The target is a flagellar FliJ family protein from Asaia.

Target sequence: MTRRTRALLTLIKLQETEKNNAAKALLTIRDVEQRALVALQQTENVMVQEREIAQIGRSELDDFRTWFPIGLNAIGQARETHEQARLGVENARVAALHAAVTHKATQDVFQRRAKERNDLMQRRESAELDELARREWGNETFTS

Starting binder sequence: MSLKEELIEFLEEFKKILKKLPQEAWDYYVARGDYEKAEYYEKRTEALVEAVNKMIDEFLKDFRSQ

Structure prediction before any mutation:
């Protein structure tokens, strides 16, 4: 019983650490995704700016024709980077949820077992106190 | 023709050039006798071209609606 209680408390502590690590990893991975989104927005903004410049004159339009495949490639790379980061966030969210649920489930088992032990001890203590009260009443009655 | 119209024509022509690339990939590997690679790279190139042309279409839709 004492060995089983120590093992369960050790497991709860391990699961708490795993839960906290998964939560911290999720925050880090969300930061990576946010930076990837900002980078993507920057490449899209450059394309809009170059399109506006291309309408100024013939020379600017010719420069845009040369640049356009480069601009498209930059957007494509940024979209892919952001999509991979988004998938990373989804995976980190699932991992964090799983760690939290696992930790909660083990805690509930421990608390249920602790309540069962406390209920049993309280019944034994109440029976002992009732017996002592009967002895006190009996002693008063007979010594009197 | 306005510069805006010329820019739109350039983007539409660029899409047409891209649509030829799956066939060019097929022809390259068929000329080398590798029909398995010809099919693989034709389909891969087709998927890439579809994705790129979708980006160009989004850009054109936004641009035309100005």
């Amino acid at each position: 019983m004492t060995r089983r209680t120590r093992a369960l408390l050790t497991l709860i502590k391990l699961q708490e650490t795993e839960k906290n690590n998964a939560a911290k990893a999720l925050l880090t991975i969300r930061d990576v995704e946010q930076r990837a989104l900002v980078a993507l927005q920057q490449t899209e903004n450059v394309m809009v700016q170059e399109r506006e410049i291309a309408q100024i004159g013939r020379s600017e339009l010719d420069d845009f024709r040369t640049w356009f495949p480069i601009g498209l490639n930059a957007i494509g790379q940024a979209r892919e980077t952001h999509e991979q980061a988004r998938l990373g966030v989804e995976n980190a969210r699932v991992a964090a949820l799983h760690a939290a649920v696992t930790h909660k489930a083990t805690q509930d088992v421990f608390q249920r077992r602790a309540k069962e032990r406390n209920d049993l001890m309280q019944r034994r203590e109440s029976a002992e106190l009732d017996e002592l009260a009967r002895r006190e009443w009996g002693n008063e009655t007979f010594t009197s | 023709m306005s510069l805006k119209e010329e820019l739109i024509e350039f983007l539409e022509e660029f899409k047409k050039i891209l649509k030829k690339l799956p066939q060019e990939a097929w022809d390259y590997y068929v000329a080398r006798g590798d029909y398995e690679k010809a099919e693989y790279y034709e389909k891969r190139t087709e998927a890439l071209v579809e994705a790129v042309n979708k980006m160009i279409d989004e850009f054109l839709k936004d641009f035309r609606s100005q």

Every structure and every effect on binding described here is predicted by computation, not measured.

## Mutant 1: I56->E

I56->E, in the binder's second helix, is predicted to bind worse than the starting sequence. The isoleucine rests against target F68 and L72, whereas the mutant cannot be placed reliably on the target. A carboxylate is probably costly to bury against these nonpolar side chains. The starting design remains the parent sequence.

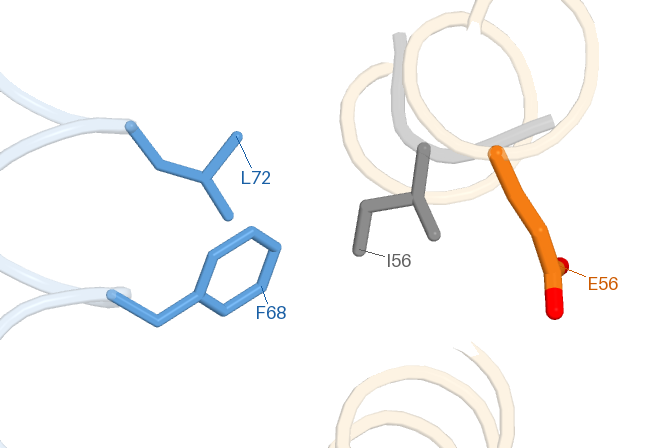
I56->E laid onto the parent's pose near target F68 and L72, with the old side chain gray, the new one orange and target residues blue. The close-ups each come from a single predicted structure, whose polar contacts are dashed; the discussion ignores those that don't recur across predictions.

## Mutant 2: F14->Q

Predicted affinity rises with F14->Q in the first helix. The phenylalanine touches target F68, P69 and L72, while glutamine keeps only F68. Binder I56 also loses target L72, but binder L18 picks it up, binder L3 reaches target L61, and binder Y40 hydrogen-bonds to target E80. Removing the ring may let the helices settle more favorably. This mutant becomes the parent sequence.

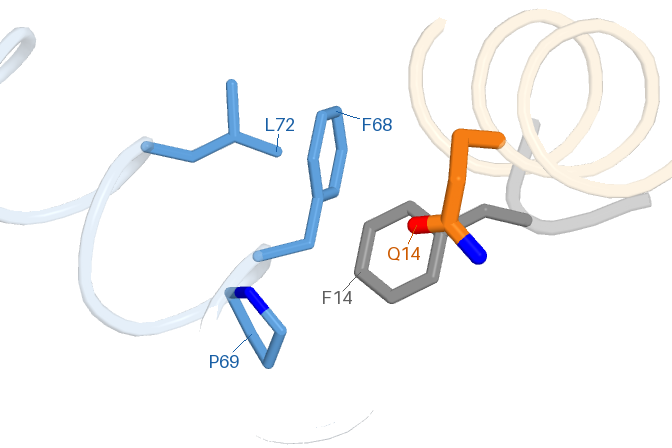
F14->Q beside target F68, P69 and L72.

## Mutant 3: L7->K

The first-helix mutation L7->K ranks far worse than the parent sequence. Leucine sits against target L61 and F64, and with lysine no dependable binding arrangement emerges. This hydrophobic patch likely offers little to compensate for burying a positive charge, and L7 stays.

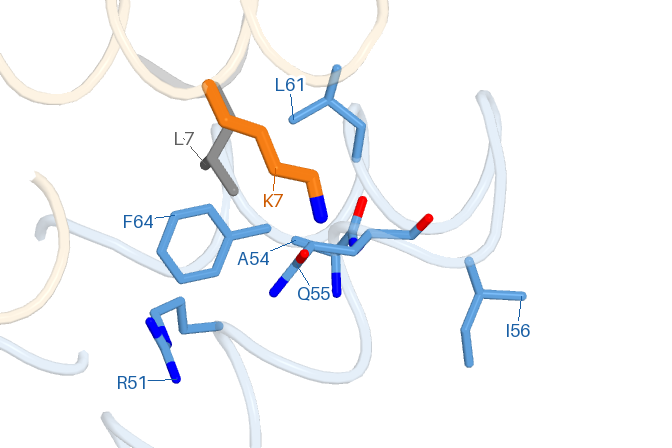
L7->K laid onto the parent's pose, among target A54, Q55, L61 and F64.

## Mutant 4: F10->Q

With F10->Q, one turn further along, predicted affinity falls sharply. The ring lies against target F64, R65 and F68, and the mutant's position on the target is uncertain. A smaller, polar amide presumably cannot replace the broad nonpolar surface that meets the two target rings. F10 is retained.

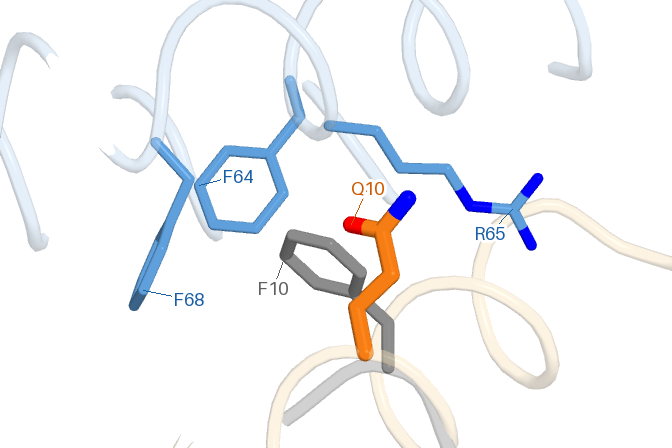
F10->Q laid onto the parent's pose, facing target F64, R65 and F68.

## Mutant 5: R44->M

R44->M in the second helix is predicted to bind better. Arginine forms a salt bridge with target E80; methionine gives this up but lies along both E80 and E83. Binder Y41 gains a hydrogen bond to target E80, binder L48 meets target L72, and binder L11 shifts from target F68 to F64. The benefit may come from these surrounding adjustments as much as from methionine itself. M44 is carried forward.

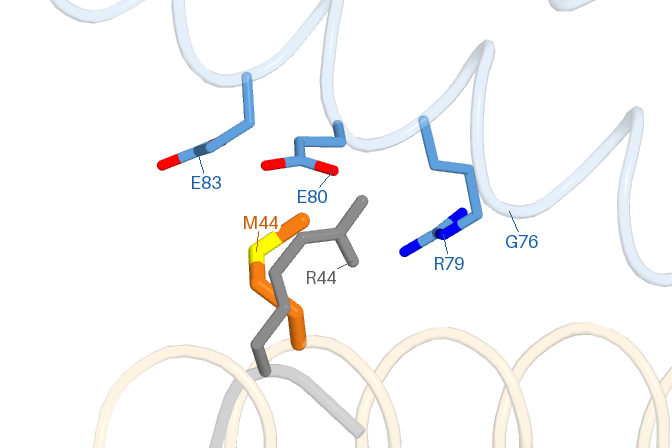
R44->M with target G76, R79, E80 and E83.

## Mutant 6: M44->Y

M44->Y ranks far worse. Tyrosine keeps the contact with target E80, leaves E83, and touches G76, hydrogen-bonding to its backbone. Meanwhile binder Y41 loses its bond to target E80, and binder L48 and M55 part from target R79 and M47, respectively. The rigid ring seems to disturb its neighbors more than its new bond repays, and M44 stays.

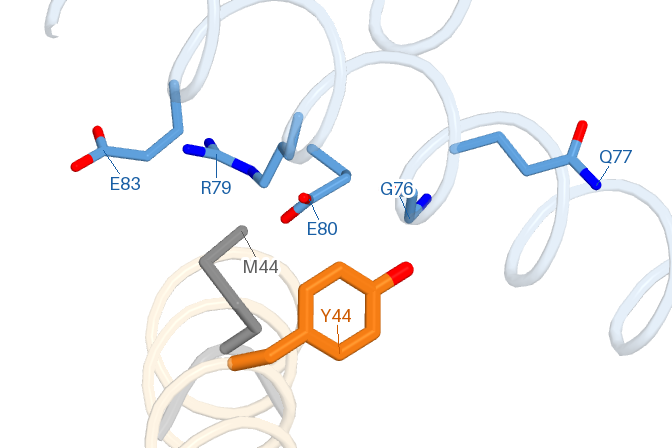
M44->Y near target G76, E80 and E83.

## Mutant 7: M44->D

Predicted affinity drops steeply with M44->D. Where methionine lies against target E80 and E83, aspartate yields no trustworthy model of the complex. Repulsion from those two glutamates is a likely cause. The parent sequence is unchanged.

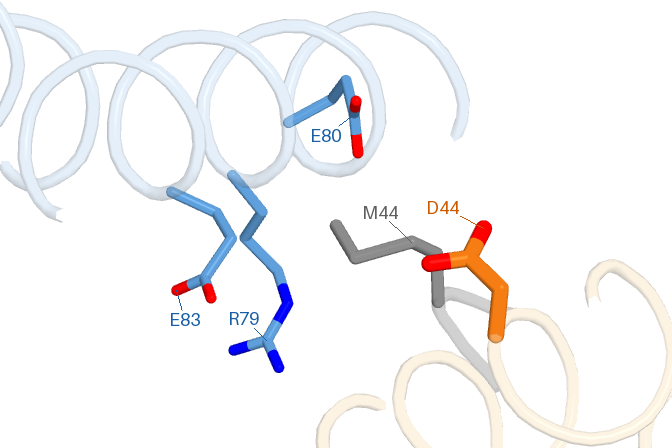
M44->D beside target R79, E80 and E83.

## Mutant 8: L18->Y

L18->Y in the first helix is predicted to bind worse. Leucine touches target L72; tyrosine keeps that contact and adds target F68, which binder L11 also regains. These added contacts do not explain the decline. L18 is kept.

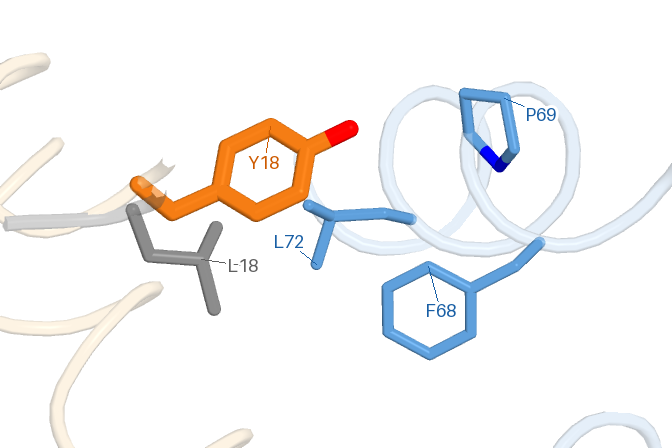
L18->Y with target F68, P69 and L72.

## Mutant 9: F59->Y

The second-helix mutation F59->Y ranks far worse. Phenylalanine leans on target R51. Tyrosine does too, while also touching target E52 and hydrogen-bonding to target Q55 and the R51 backbone, and binder L7 gains a contact with Q55. Stripping water from the hydroxyl may cost more than these bonds return, although the contacts themselves show no defect. F59 remains.

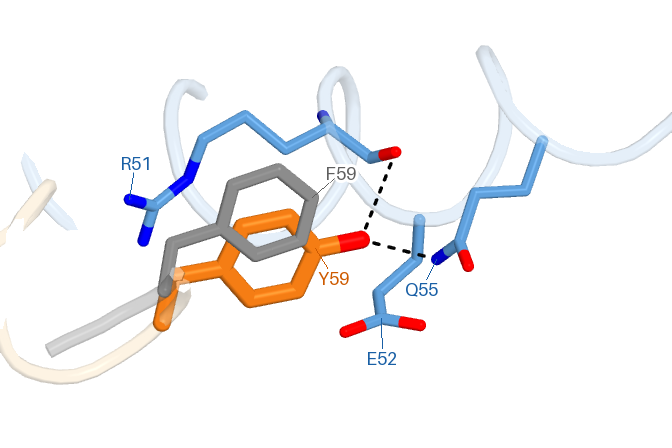
F59->Y against target R51, E52 and Q55.

## Mutant 10: L3->Y

L3->Y, near the start of the first helix, is predicted to bind much worse. Both side chains touch target G57 and R58, so the contacts leave the result unexplained. The ring may be too bulky beside the target's loop at G57. The mutation is not kept.

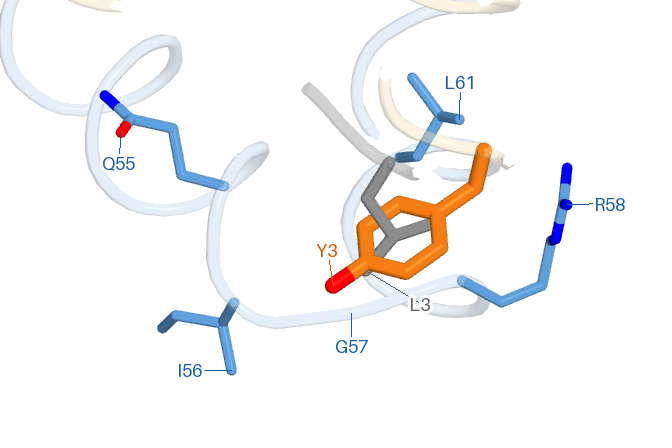
L3->Y near target G57, R58 and L61.

## Mutant 11: Y40->R

Y40->R in the second helix brings a large fall in predicted affinity. Tyrosine hydrogen-bonds to target E80 and Q84, whereas arginine finds no lasting partner despite the acidic surface. Binder L11 regains target F68, but binder Y41, M44 and L48 lose target E80, E83 and L72, respectively. The ring probably positions its polar group in a way that flexible arginine cannot. Y40 stays.

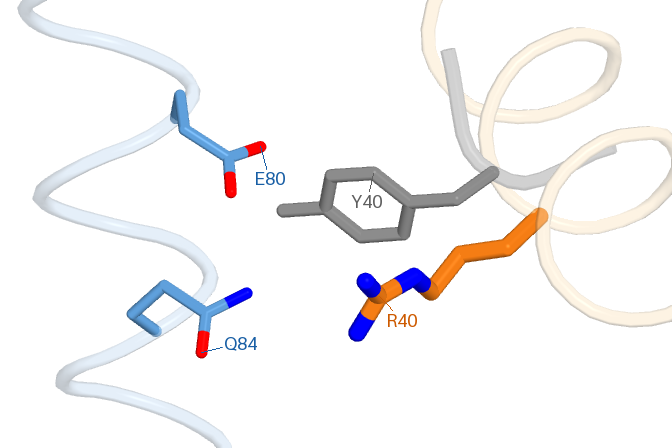
Y40->R with target E80 and Q84.

## Mutant 12: L3->E

L3->E ranks far worse than the parent sequence. Leucine contacts target G57 and R58, while glutamate contacts R58 and L61 without forming a salt bridge to the arginine. Together with the tyrosine mutant, this suggests that the position suits a compact nonpolar side chain. L3 is retained.

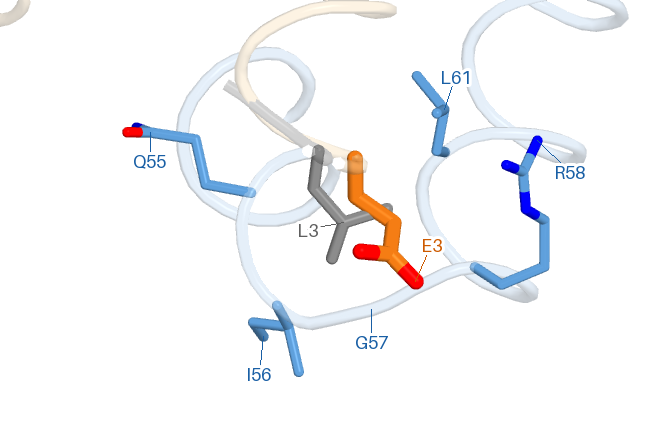
L3->E beside target G57, R58 and L61.

## Mutant 13: L48->F and F63->I

Together, L48->F and F63->I in the second helix are predicted to bind better. F48 keeps the leucine's contacts with target L72, I75 and G76 but not R79, and binder position 63 moves from target Q55 to R51. Target Q55 now touches binder L7 and hydrogen-bonds to binder Q66, while the backbone of binder A47 hydrogen-bonds to target R79. Binder Y41 and M44 lose target E80 and E83, respectively.

Because glycine has no side chain, target G76 may leave room for a flat ring, but neither mutation can be credited alone. Both enter the parent sequence.

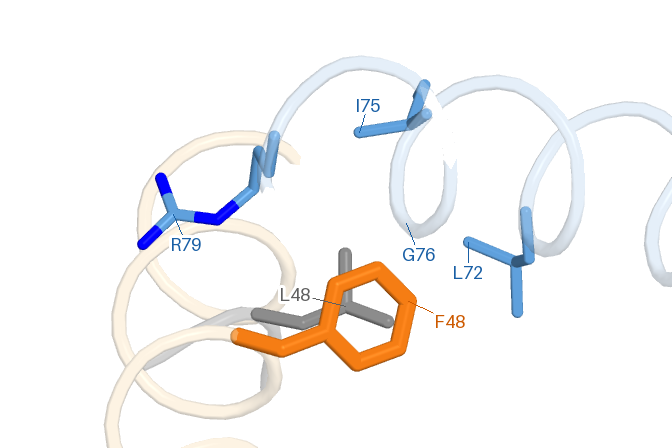
L48->F among target L72, I75, G76 and R79.

## Mutant 14: A25->V and D62->E

Predicted affinity is essentially unchanged by A25->V with D62->E. Binder position 25, in the first helix, makes no persistent target contact in either form. At position 62 in the second helix, either acid forms a salt bridge with target R51, so charge may matter more than length. Binder M44 regains target E83. Neither mutation is adopted.

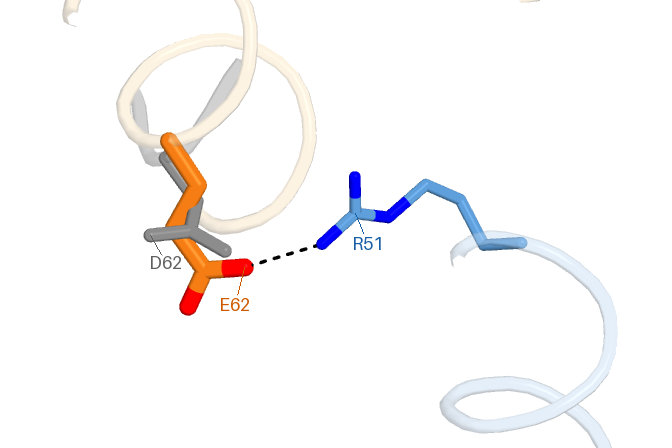
D62->E next to target R51.

## Mutant 15: L3->W and F48->M

The pair L3->W and F48->M ranks far worse. Tryptophan keeps target G57 and R58 but trades target L61 for Q55 and I56. Methionine leaves the ring's site on target L72, I75 and G76 and touches only R79. Binder L7, A47 and I63 lose target Q55, R79 and R51, respectively, although binder M44 regains target E83. Either mutation could be unseating the binder, and both are dropped.

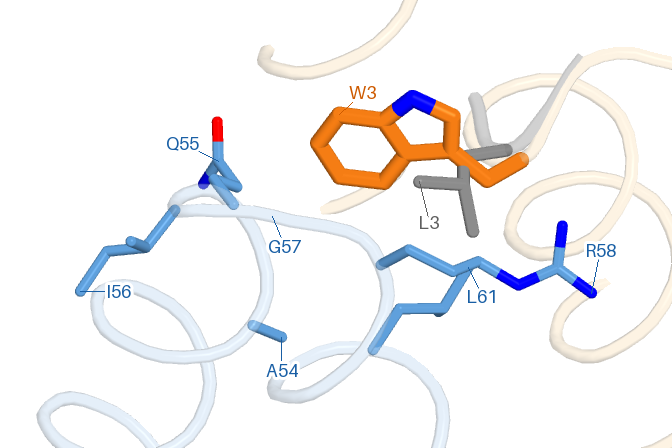
L3->W, with the parent binder laid onto the mutant's pose, near target Q55, I56, G57, R58 and L61.

## Mutant 16: F10->M and M55->H

F10->M combined with M55->H is predicted to bind much worse. M10 reaches the same target residues as the ring: F64, R65 and F68. In the second helix, H55 gives up methionine's contact with target M47 and makes a backbone hydrogen bond to target R51. Binder L18, A47 and F59 lose target L72, R79 and V48, respectively. Poorer hydrophobic packing is a plausible cause, though the two mutations' shares cannot be separated. Neither is kept.

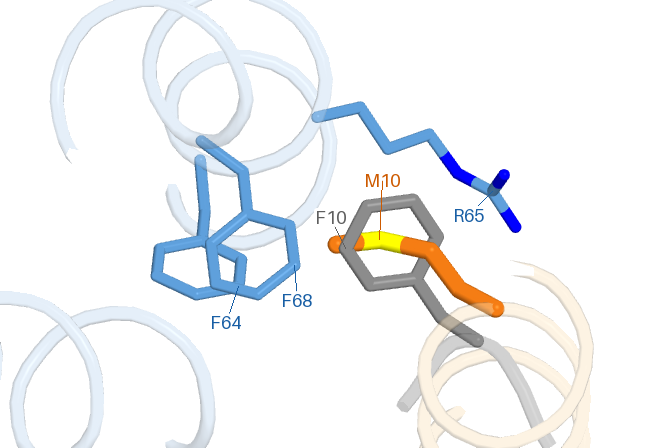
F10->M facing target F64, R65 and F68.

## Mutant 17: M44->R

The reversion M44->R ranks about the same as the parent sequence. Methionine has no stable target contact in this background, while arginine forms a salt bridge with target E80 and touches E83. Methionine's earlier advantage therefore appears to depend on the surrounding sequence. M44 stays.

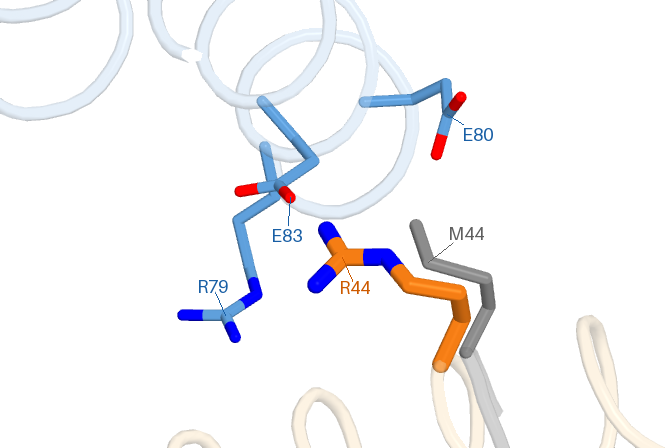
M44->R with target R79, E80 and E83.

## The best design and what the target favors

Mutant 13 is the best design overall. It carries F14->Q, R44->M, L48->F and F63->I, is predicted to bind far better than the start, and has a confidently modelled interface.

Final binder sequence: MSLKEELIEFLEEQKKILKKLPQEAWDYYVARGDYEKAEYYEKMTEAFVEAVNKMIDEFLKDIRSQ

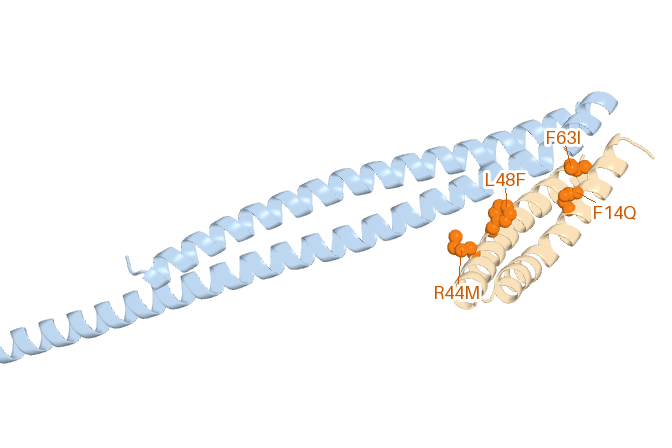
The final complex, with the target pale blue, the binder pale orange and side chains that differ from the start as orange spheres.

The predictions favor a nonpolar binder face along target L61, F64, F68 and L72. On the binder's first helix, this means leucines at 3, 7 and 18 and phenylalanine at 10, with glutamine preferred to phenylalanine at 14. On the second, F48 and V52 cover the area around target L72, and M55, F59 and I63 the area around target M47 and R51. The evidence for binder positions 48, 55 and 63 comes only from paired mutations, and V52 is untested.

Polar contacts border this face. The favored design has an acid, short or long, at binder position 62 for target R51, and the untested binder E6 for target R58 and R65. Tyrosine is preferred to arginine at binder position 40, although it has no steady contact in the final model. Position 44 accepts the long, flexible methionine or arginine, but disfavors tyrosine and aspartate.

The predictions argue against putting charged or polar side chains in place of binder L3, L7, F10 or I56, and against tyrosine at 3, 18 or 59. An extra hydrogen bond or salt bridge does not by itself raise predicted affinity; preserving the fit of the hydrophobic face appears to matter more.